# Reading an Antibody Interface on a Rhodanese-like Domain

## The covered surface

The patch this antibody covers is rich in charge: a positively charged loop runs into a helix, with a few hydrophobic residues to one side and acidic residues at the edges. It belongs to the rhodanese-like domain-containing protein from Jeotgalicoccus. The structures and the binding changes described here are a computational model's predictions, not observations.

Target sequence: MDININEINTVLGKDGKVVIDVRETEELKETGFIPGAVHYPLSTFNLDELTLDKSKEYYLVCKSGGRSKRVQDHMLLHGYNANNIEGGMSEYHGVRSYF

Starting antibody, heavy chain (HC) and light chain (LC): VH: QVQLQQPGAELVKPGASVKLSCKASGYIFTFFSIHWVKQRPGRGLEWIGRIDPGKDTTAYNEKFKSKATLTVDKPSSTAYMALSSLTSADSAVYYCARAEPDEEYKFDYWGQGTTLTVSS VL: QAVVTQESALTTSPGETVTLTCRSSTGAVTTSNYANWVQEKPDHLFTGLIGGTSSRVPGVPARFSGSLIGDKAALTITGGQTEDEAIYFCALRYSGVWVFGGGTKLTVL

Modelled complex:
Amino acid sequence: MDININEINTVLGKDGKVVIDVRETEELKETGFIPGAVHYPLSTFNLDELTLDKSKEYYLVCKSGGRSKRVQDHMLLHGYNANNIEGGMSEYHGVRSYF
Amino acid sequence: QVQLQQPGAELVKPGASVKLSCKASGYIFTFFSIHWVKQRPGRGLEWIGRIDPGKDTTAYNEKFKSKATLTVDKPSSTAYMALSSLTSADSAVYYCARAEPDEEYKFDYWGQGTTLTVSS
Amino acid sequence: QAVVTQESALTTSPGETVTLTCRSSTGAVTTSNYANWVQEKPDHLFTGLIGGTSSRVPGVPARFSGSLIGDKAALTITGGQTEDEAIYFCALRYSGVWVFGGGTKLTVL
């Protein structure tokens, strides 16, 4: 089920739920990122190398939801529980960490 | 390693059709769009169109809508451009290029181009 | 149809800063045109440098930067090097359609 970016606290840090930021590293440096999210940039995203646990729920975020939707579709095709976060970082009003 | 592999040359006769290929590797094919660009000597670059294998959409330069048809084969990660009713004006180098399709539209990796010669 | 205009040729020297520009016939270039810069070296070797006005493609040297200057998009090469001798194309997006400029031949002497 897709959720809005400003509902991220309903999943962030929850047992069995993982938030993945698929933006490129330079974007995280420029804008900050959601504390507790895992970073797997779109350009190098590779399920065979990531060894992700299929029993977990994944919530994908990018700038505005476009790139994360592509990652969602790809993960669903490979048997993962993947959810897209609508609105993305451009609409995010919460706490940010910086490099 | 991202690569866009194109045949180096195609020789065809006027009036025929040709299907140019662009085999992508080193990335997830549905994450990026493929654009096609024409280069003739001394005439710069002309954008022909793009295909988005993730969204199954296309867009074309109006000049090329009746000339070019863009398709993909997702299992082989290959993009195709079919050119119809060929004339000498279609003799050019044709490139495929990968672009980020949603946010910044960066053209990053380019094929080495296919030299198309239309000659009787 | 929009016309995208670039300087036909520019000359610089190693270590100098040079700025290439990209003008639109339709008015001021904005971030909604997603200006791209692409380098062509001999034997049809094309490499993307910048997209979205200022976003560097990963692996492109930091001496390349993109910006808007006045009504134009700009590519600035800070401390140019001899290997930067190439043709540089800009491309502008208009409602999902791309138009390339004529290219700038940069000579580094």

Residues are numbered sequentially along each chain, not by an antibody scheme. On the target, K63, S64, G66 and R67 form the positive stretch, and R70 and H74 lie on the helix beyond it. L42 and F45 provide the hydrophobic part, while E24, E26 and E27 are acidic. In the starting model, the heavy chain made the main contacts. Its CDR-H1 met L42, F45 and H74, its CDR-H2 approached R70, and its CDR-H3 reached along the positive stretch. Each trial below changed the best design so far, called the reference.

## CDR-H2 and CDR-H3 around R70

Trial 1 introduced the mutation D to L at HC position 52, in CDR-H2. It was predicted to impair binding severely, so the reference stayed as it was. D52 had formed a salt bridge with the target's R70. The model could not place L52 reliably, so its contacts are unknown. Leucine has no charge to pair with arginine, which probably explains much of the loss.

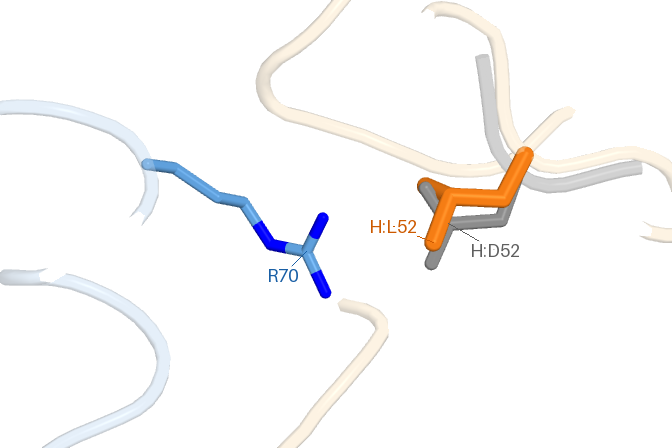
HC D to L at position 52, near target residue R70, with the old side chain in gray, the new one in orange and the target's residues in blue. These views use one predicted model apiece and draw its polar contacts as dashes; the text follows the consensus of the predictions, so the two can differ.

Trial 2 introduced the mutation E to P at HC position 103, in CDR-H3. This was expected to hurt binding, and the reference was kept. E103 had packed against K63 and hydrogen-bonded to both the side chain and the backbone of S64. P103 kept only the K63 contact. Elsewhere, HC E100 gained a salt bridge with R67, while HC D102 lost its packing on G66. The likely cost was the polar, charged side chain, which proline cannot replace.

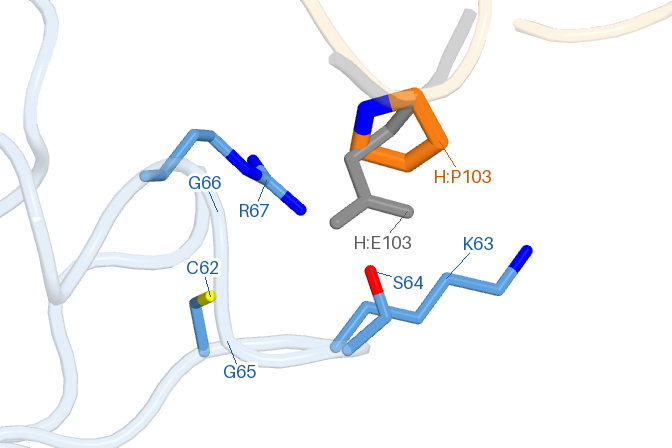
HC E to P at position 103, near target residues K63, S64, G66 and R67.

Trial 3 introduced the mutation D to I at HC position 102, also in CDR-H3. Binding was predicted to become worse, and the reference did not change. D102 had packed on G66 and formed a salt bridge with R70. I102 touched more of the target, packing on G66, R67 and R70, but the salt bridge was gone, and HC K55 no longer packed on R70. The extra hydrophobic contact apparently did not make up for the lost charge pair.

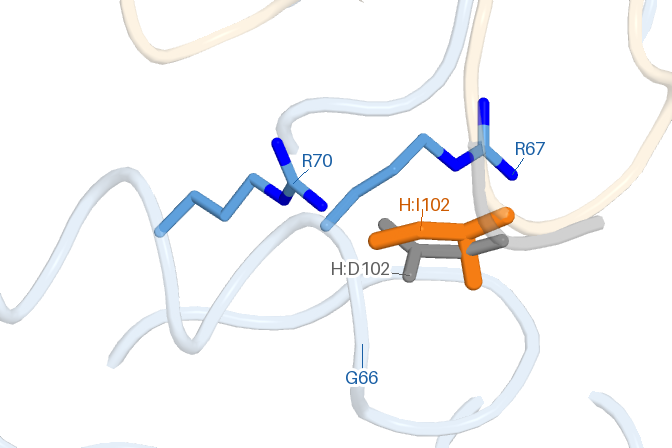
HC D to I at position 102, near target residues G66, R67 and R70.

## CDR-H1 and its neighbours

Trial 4 combined F to L at HC position 32, in CDR-H1, with G to P at HC position 54, in CDR-H2. Together they were expected to hurt binding badly, leaving the reference in place. F32 had packed on L42, and G54 had made only slight contact with R70. Neither new residue could be placed with confidence, so the contacts do not explain the result or divide the blame.

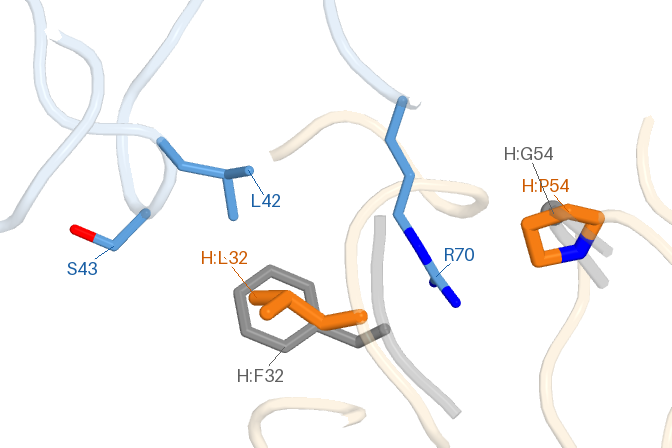
HC F to L at position 32 and G to P at position 54, near target residues L42, S43 and R70.

Trial 5 combined F to G at HC position 31, in CDR-H1, with P to R at HC position 101, in CDR-H3. The pair was predicted to impair binding by a large margin, and the reference stood. F31 had packed on L42, F45, R70, V71 and H74, and P101 had packed on R70. Neither replacement had a dependable position in the model. Glycine has no side chain to fill phenylalanine's place, and arginine brings a like charge towards R70; either could have contributed.

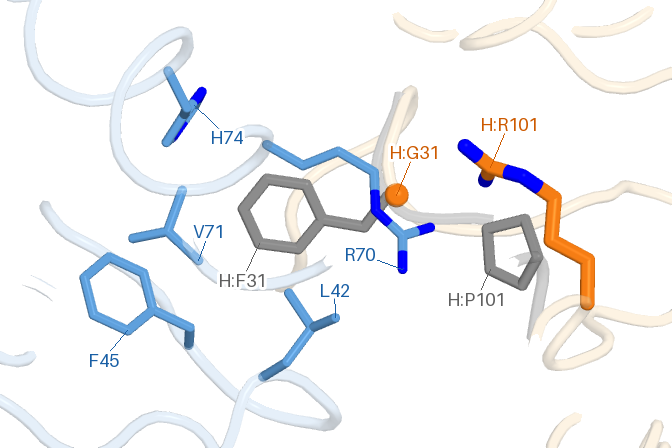
HC F to G at position 31 and P to R at position 101, near target residues L42, F45, R70, V71 and H74.

Trial 6 introduced the mutation F to Y at HC position 31. Large damage to binding was predicted, and the reference was retained. Yet Y31 kept every packing contact of F31 and added a hydrogen bond to H74. HC F32 also gained packing on S43, and HC E103 gained a hydrogen bond to the backbone of G65, while HC I28 lost its contact with F45. These contacts do not account for so large a drop.

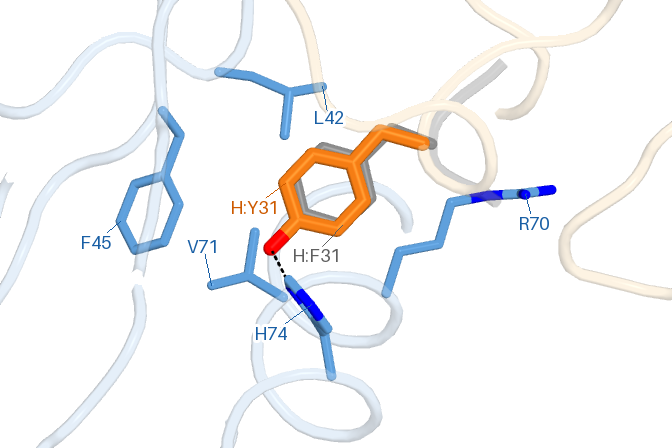
HC F to Y at position 31, near target residues L42, F45, R70, V71 and H74.

Trial 7 combined D to N at HC position 102 with E to F at HC position 103, both in CDR-H3. They were expected to hurt binding greatly, so the reference carried on. D102 had paired with R70, and E103 had served K63 and S64. The new side chains could not be placed confidently. Both mutations removed a negative charge from a positively charged part of the target, a plausible cause, though the two effects cannot be separated.

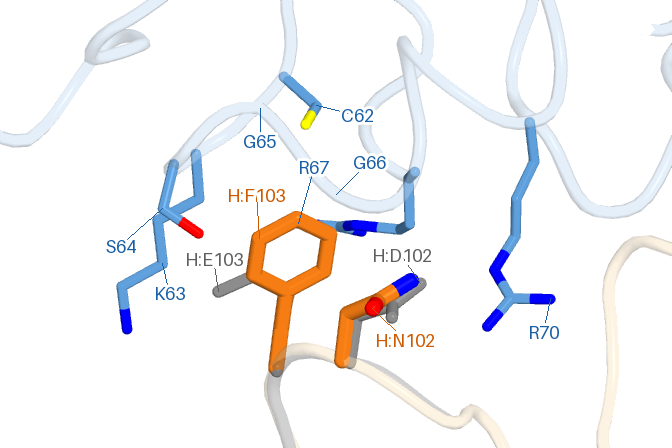
HC D to N at position 102 and E to F at position 103, laid onto the earlier design's pose, near target residues K63, S64, R67 and R70.

Trial 8 combined T to W at HC position 30 with F to I at HC position 31, both in CDR-H1. The prediction was a severe loss of binding, and the reference remained. T30 had used its backbone to hydrogen-bond to R70. W30 kept that bond and added packing on F45, R70 and H74. I31, however, touched only L42, where F31 had also reached F45, R70, V71 and H74. The smaller side chain at 31 may have cost more than the tryptophan returned, but the pair was not tested apart.

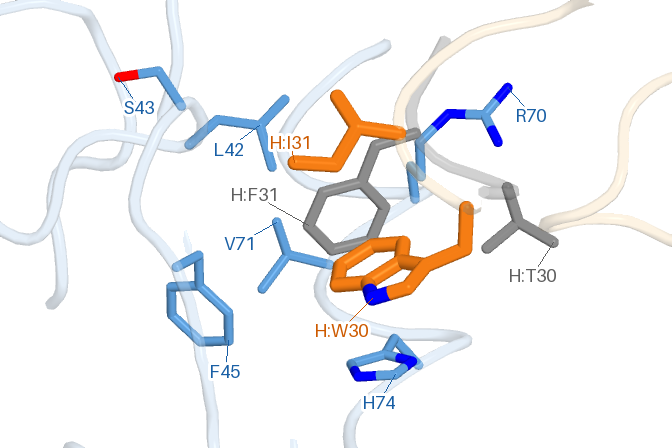
HC T to W at position 30 and F to I at position 31, near target residues L42, F45, R70, V71 and H74.

## The CDR-H2 tip and the far side of CDR-H3

Trial 9 combined G to W at HC position 54, in CDR-H2, with K to Y at HC position 106, in CDR-H3. The pair was predicted to improve binding and became the new reference. W54 packed on K69, R70 and D73 and hydrogen-bonded to D73, where G54 had hardly met the target. K106 had made no steady contact, and Y106 made only slight ones with E24 and R67. HC F32 gained packing on S43 and HC E103 a hydrogen bond to the backbone of G65, while HC I28 lost F45 and HC K55 lost its packing on R70. The large tryptophan plausibly helped by covering surface that glycine left open, though the pair shares the credit.

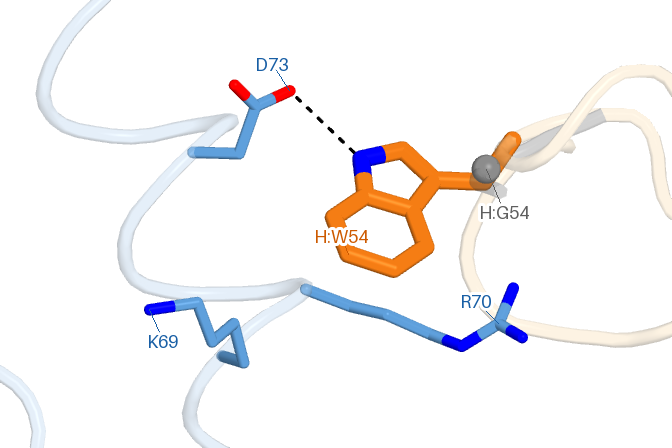
HC G to W at position 54, near target residues K69, R70 and D73.

Trial 10 combined E to D at HC position 103 with E to L at HC position 104, both in CDR-H3. They were expected to help, and the design carrying both became the reference. E103 had made a broad set of contacts from K63 to R67. D103 made fewer, but kept packing on K63, a hydrogen bond to S64 and a salt bridge with R67. E104 had paired with K63 while sitting near the like charge of E27; L104 packed on E27 instead. HC E100 gained a salt bridge with R67, and HC D102 a hydrogen bond to that residue's backbone. Relief of the repulsion near E27 may have contributed, but neither mutation was isolated.

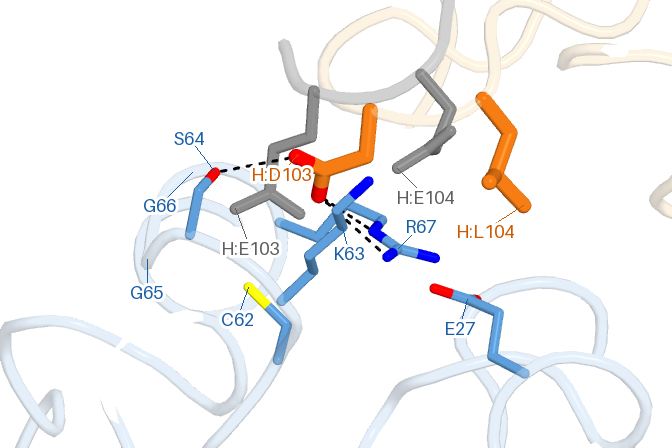
HC E to D at position 103 and E to L at position 104, near target residues E27, K63, S64, G66 and R67.

Trial 11 combined D to S at HC position 103 with Y to F at HC position 106, both in CDR-H3. A large loss of binding was predicted, and the reference held. S103 made only slight contact with K63, S64 and R67, without D103's salt bridge or hydrogen bond. F106 packed on E24, as did HC L104, but HC D102 lost its salt bridge with R70. Serine's lack of charge is a likely factor, with the share of position 106 unknown.

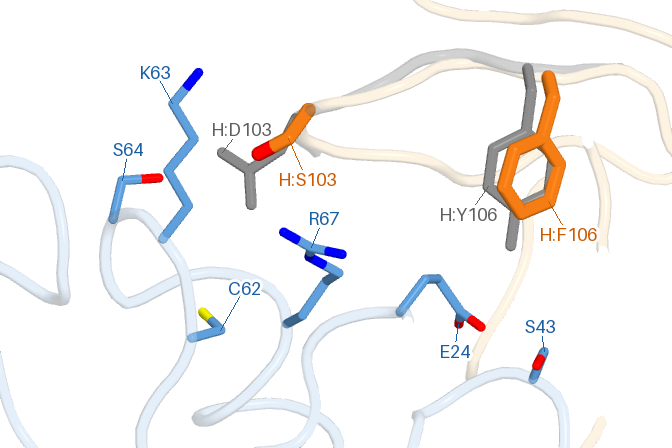
HC D to S at position 103 and Y to F at position 106, near target residues E24, K63, S64 and R67.

## Position 32 and the light-chain edge

Trial 12 introduced the mutation F to Y at HC position 32, in CDR-H1. It was predicted to improve binding and was carried forward as the reference. F32 had packed on L42, and Y32 did the same. No other contact changed, so the contacts do not show where the gain came from.

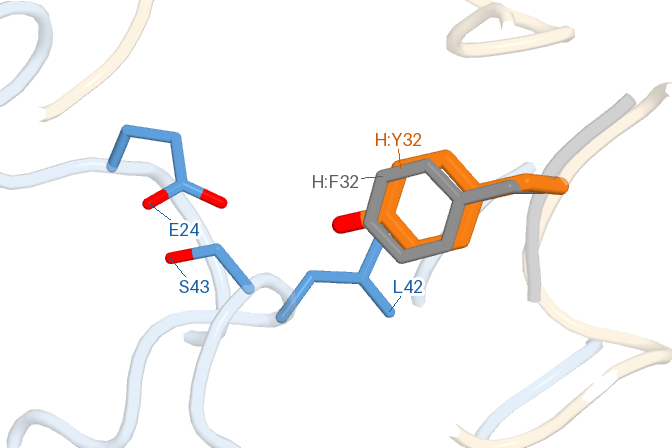
HC F to Y at position 32, near target residues E24, L42 and S43.

Trial 13 combined E to W at HC position 100, in CDR-H3, with R to H at LC position 56, in CDR-L2. Together they were expected to hurt binding, and the reference was unchanged. E100 had packed on R67 and formed a salt bridge with it; W100 turned to E24, L42 and S43. LC R56 had paired with E26, while H56 made no steady contact. HC K55 gained a salt bridge with D73 and HC D103 one with K63, but HC D102 lost its bridge to R70 and HC W54 its packing on D73. Losing well-matched charge pairs probably mattered, though the mutations came together.

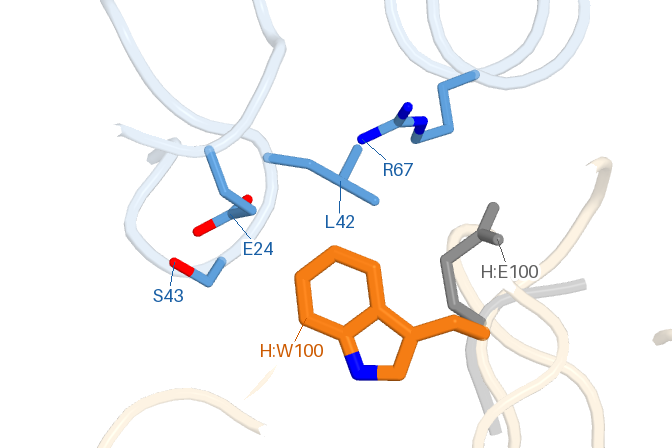
HC E to W at position 100, near target residues E24, L42, S43 and R67.

## CDR-H1 and CDR-H2 along the helix

Trial 14 combined T to A at HC position 30, in CDR-H1, with W to I at HC position 54, in CDR-H2. The two were predicted to impair binding severely, and the reference stayed. A30 kept the backbone hydrogen bond to R70. I54 packed only on R70, losing W54's contacts with K69 and D73, including the hydrogen bond to D73. HC D102 also lost its bond to the backbone of R67. The smaller, nonpolar isoleucine is a likely contributor, though not an isolated one.

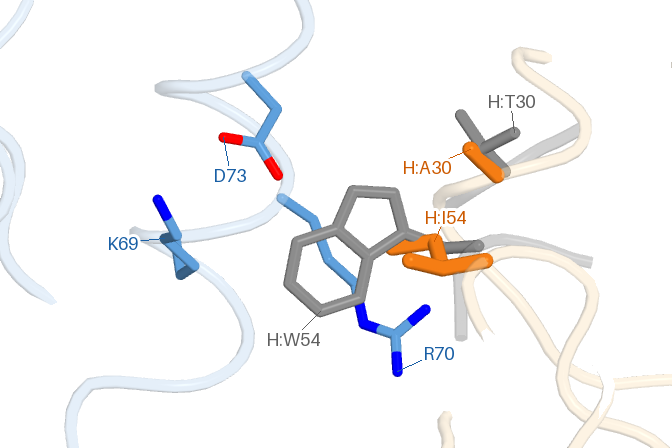
HC T to A at position 30 and W to I at position 54, near target residues K69, R70 and D73.

Trial 15 introduced the mutation I to E at HC position 28, in CDR-H1. Predicted binding was about the same, and the reference was not replaced. Both I28 and E28 packed on H74, although HC W54 lost its packing on D73. The unchanged contact with H74 fits the neutral result.

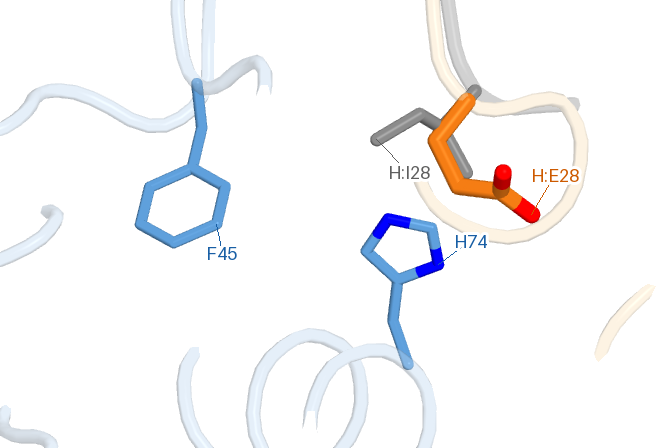
HC I to E at position 28, near target residues F45 and H74.

Trial 16 combined I to F at HC position 28 with Y to G at HC position 32, both in CDR-H1. This was expected to hurt binding greatly, so the reference survived. F28 still packed on H74, but G32 had no steady contact where Y32 had packed on L42. HC W54 again lost its packing on D73. The missing side chain at 32 is the likelier cause, though the pair was not separated.

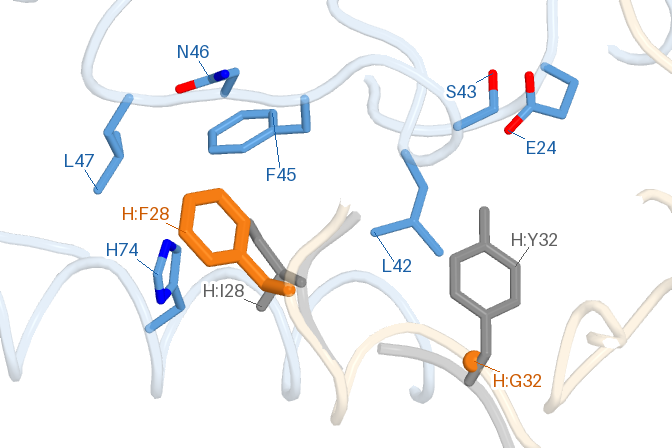
HC I to F at position 28 and Y to G at position 32, near target residues L42, F45 and H74.

Trial 17 introduced the mutation Y to E at HC position 32. A severe loss of binding was predicted, and the reference was kept. E32 made only slight contact with L42 and R70, and HC D102 lost its hydrogen bond to the backbone of R67. The like charges of HC K55 and R70 were no longer close, but that did not rescue the design. A charged side chain is probably a poor match for hydrophobic L42.

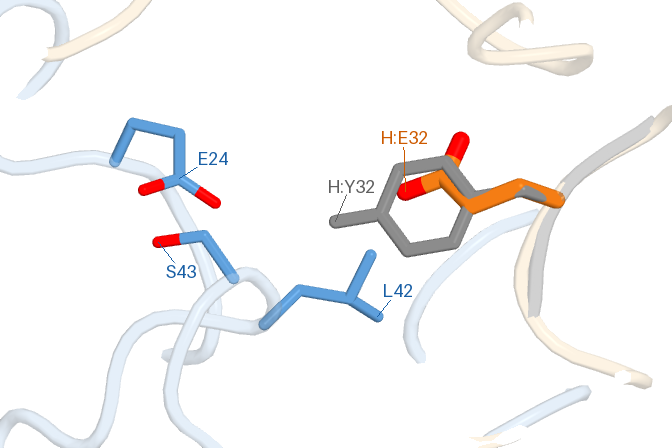
HC Y to E at position 32, near target residues E24, L42 and S43.

## The final design and its lessons

The best design overall was the one from trial 12, predicted to bind far better than the start. It carried five heavy-chain mutations: F to Y at position 32, G to W at 54, E to D at 103, E to L at 104 and K to Y at 106.

Final antibody, HC and LC: VH: QVQLQQPGAELVKPGASVKLSCKASGYIFTFYSIHWVKQRPGRGLEWIGRIDPWKDTTAYNEKFKSKATLTVDKPSSTAYMALSSLTSADSAVYYCARAEPDDLYYFDYWGQGTTLTVSS VL: QAVVTQESALTTSPGETVTLTCRSSTGAVTTSNYANWVQEKPDHLFTGLIGGTSSRVPGVPARFSGSLIGDKAALTITGGQTEDEAIYFCALRYSGVWVFGGGTKLTVL

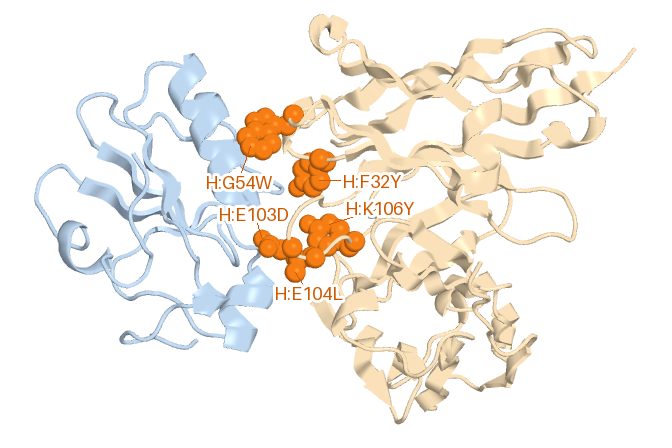
The whole final complex, with the target in pale blue, the binder in pale orange and the side chains that differ from the start as orange spheres.

The predictions favored negative charge facing the target's positive stretch. HC D52 and D102 paired with R70, and replacing either with a hydrophobic residue was predicted to hurt. At HC 103 an acid also looked best: proline alone was unfavorable, as were the pairs containing phenylalanine or serine, while aspartate arrived in a favorable pair. HC E100 and LC R56 formed matching charge pairs with R67 and E26, but they were changed only together, so their separate worth is uncertain.

CDR-H1 favored aromatic side chains. F31 was the most demanding position: even tyrosine was predicted to cost a great deal, for reasons the contacts do not reveal. At HC 32, tyrosine was favored over phenylalanine and glutamate was strongly disfavored; leucine and glycine appeared only in unfavorable pairs. HC 28 tolerated glutamate, so it seems a less sensitive site.

At HC 54, a large aromatic able to hydrogen-bond to D73 looked useful, though tryptophan was never tested alone. Near E27, the favorable pair replaced an acid at HC 104 with leucine, which suggests avoiding like charge there. Overall, the predictions favored acids towards K63, R67 and R70, aromatics towards L42 and the helix, and caution about removing either.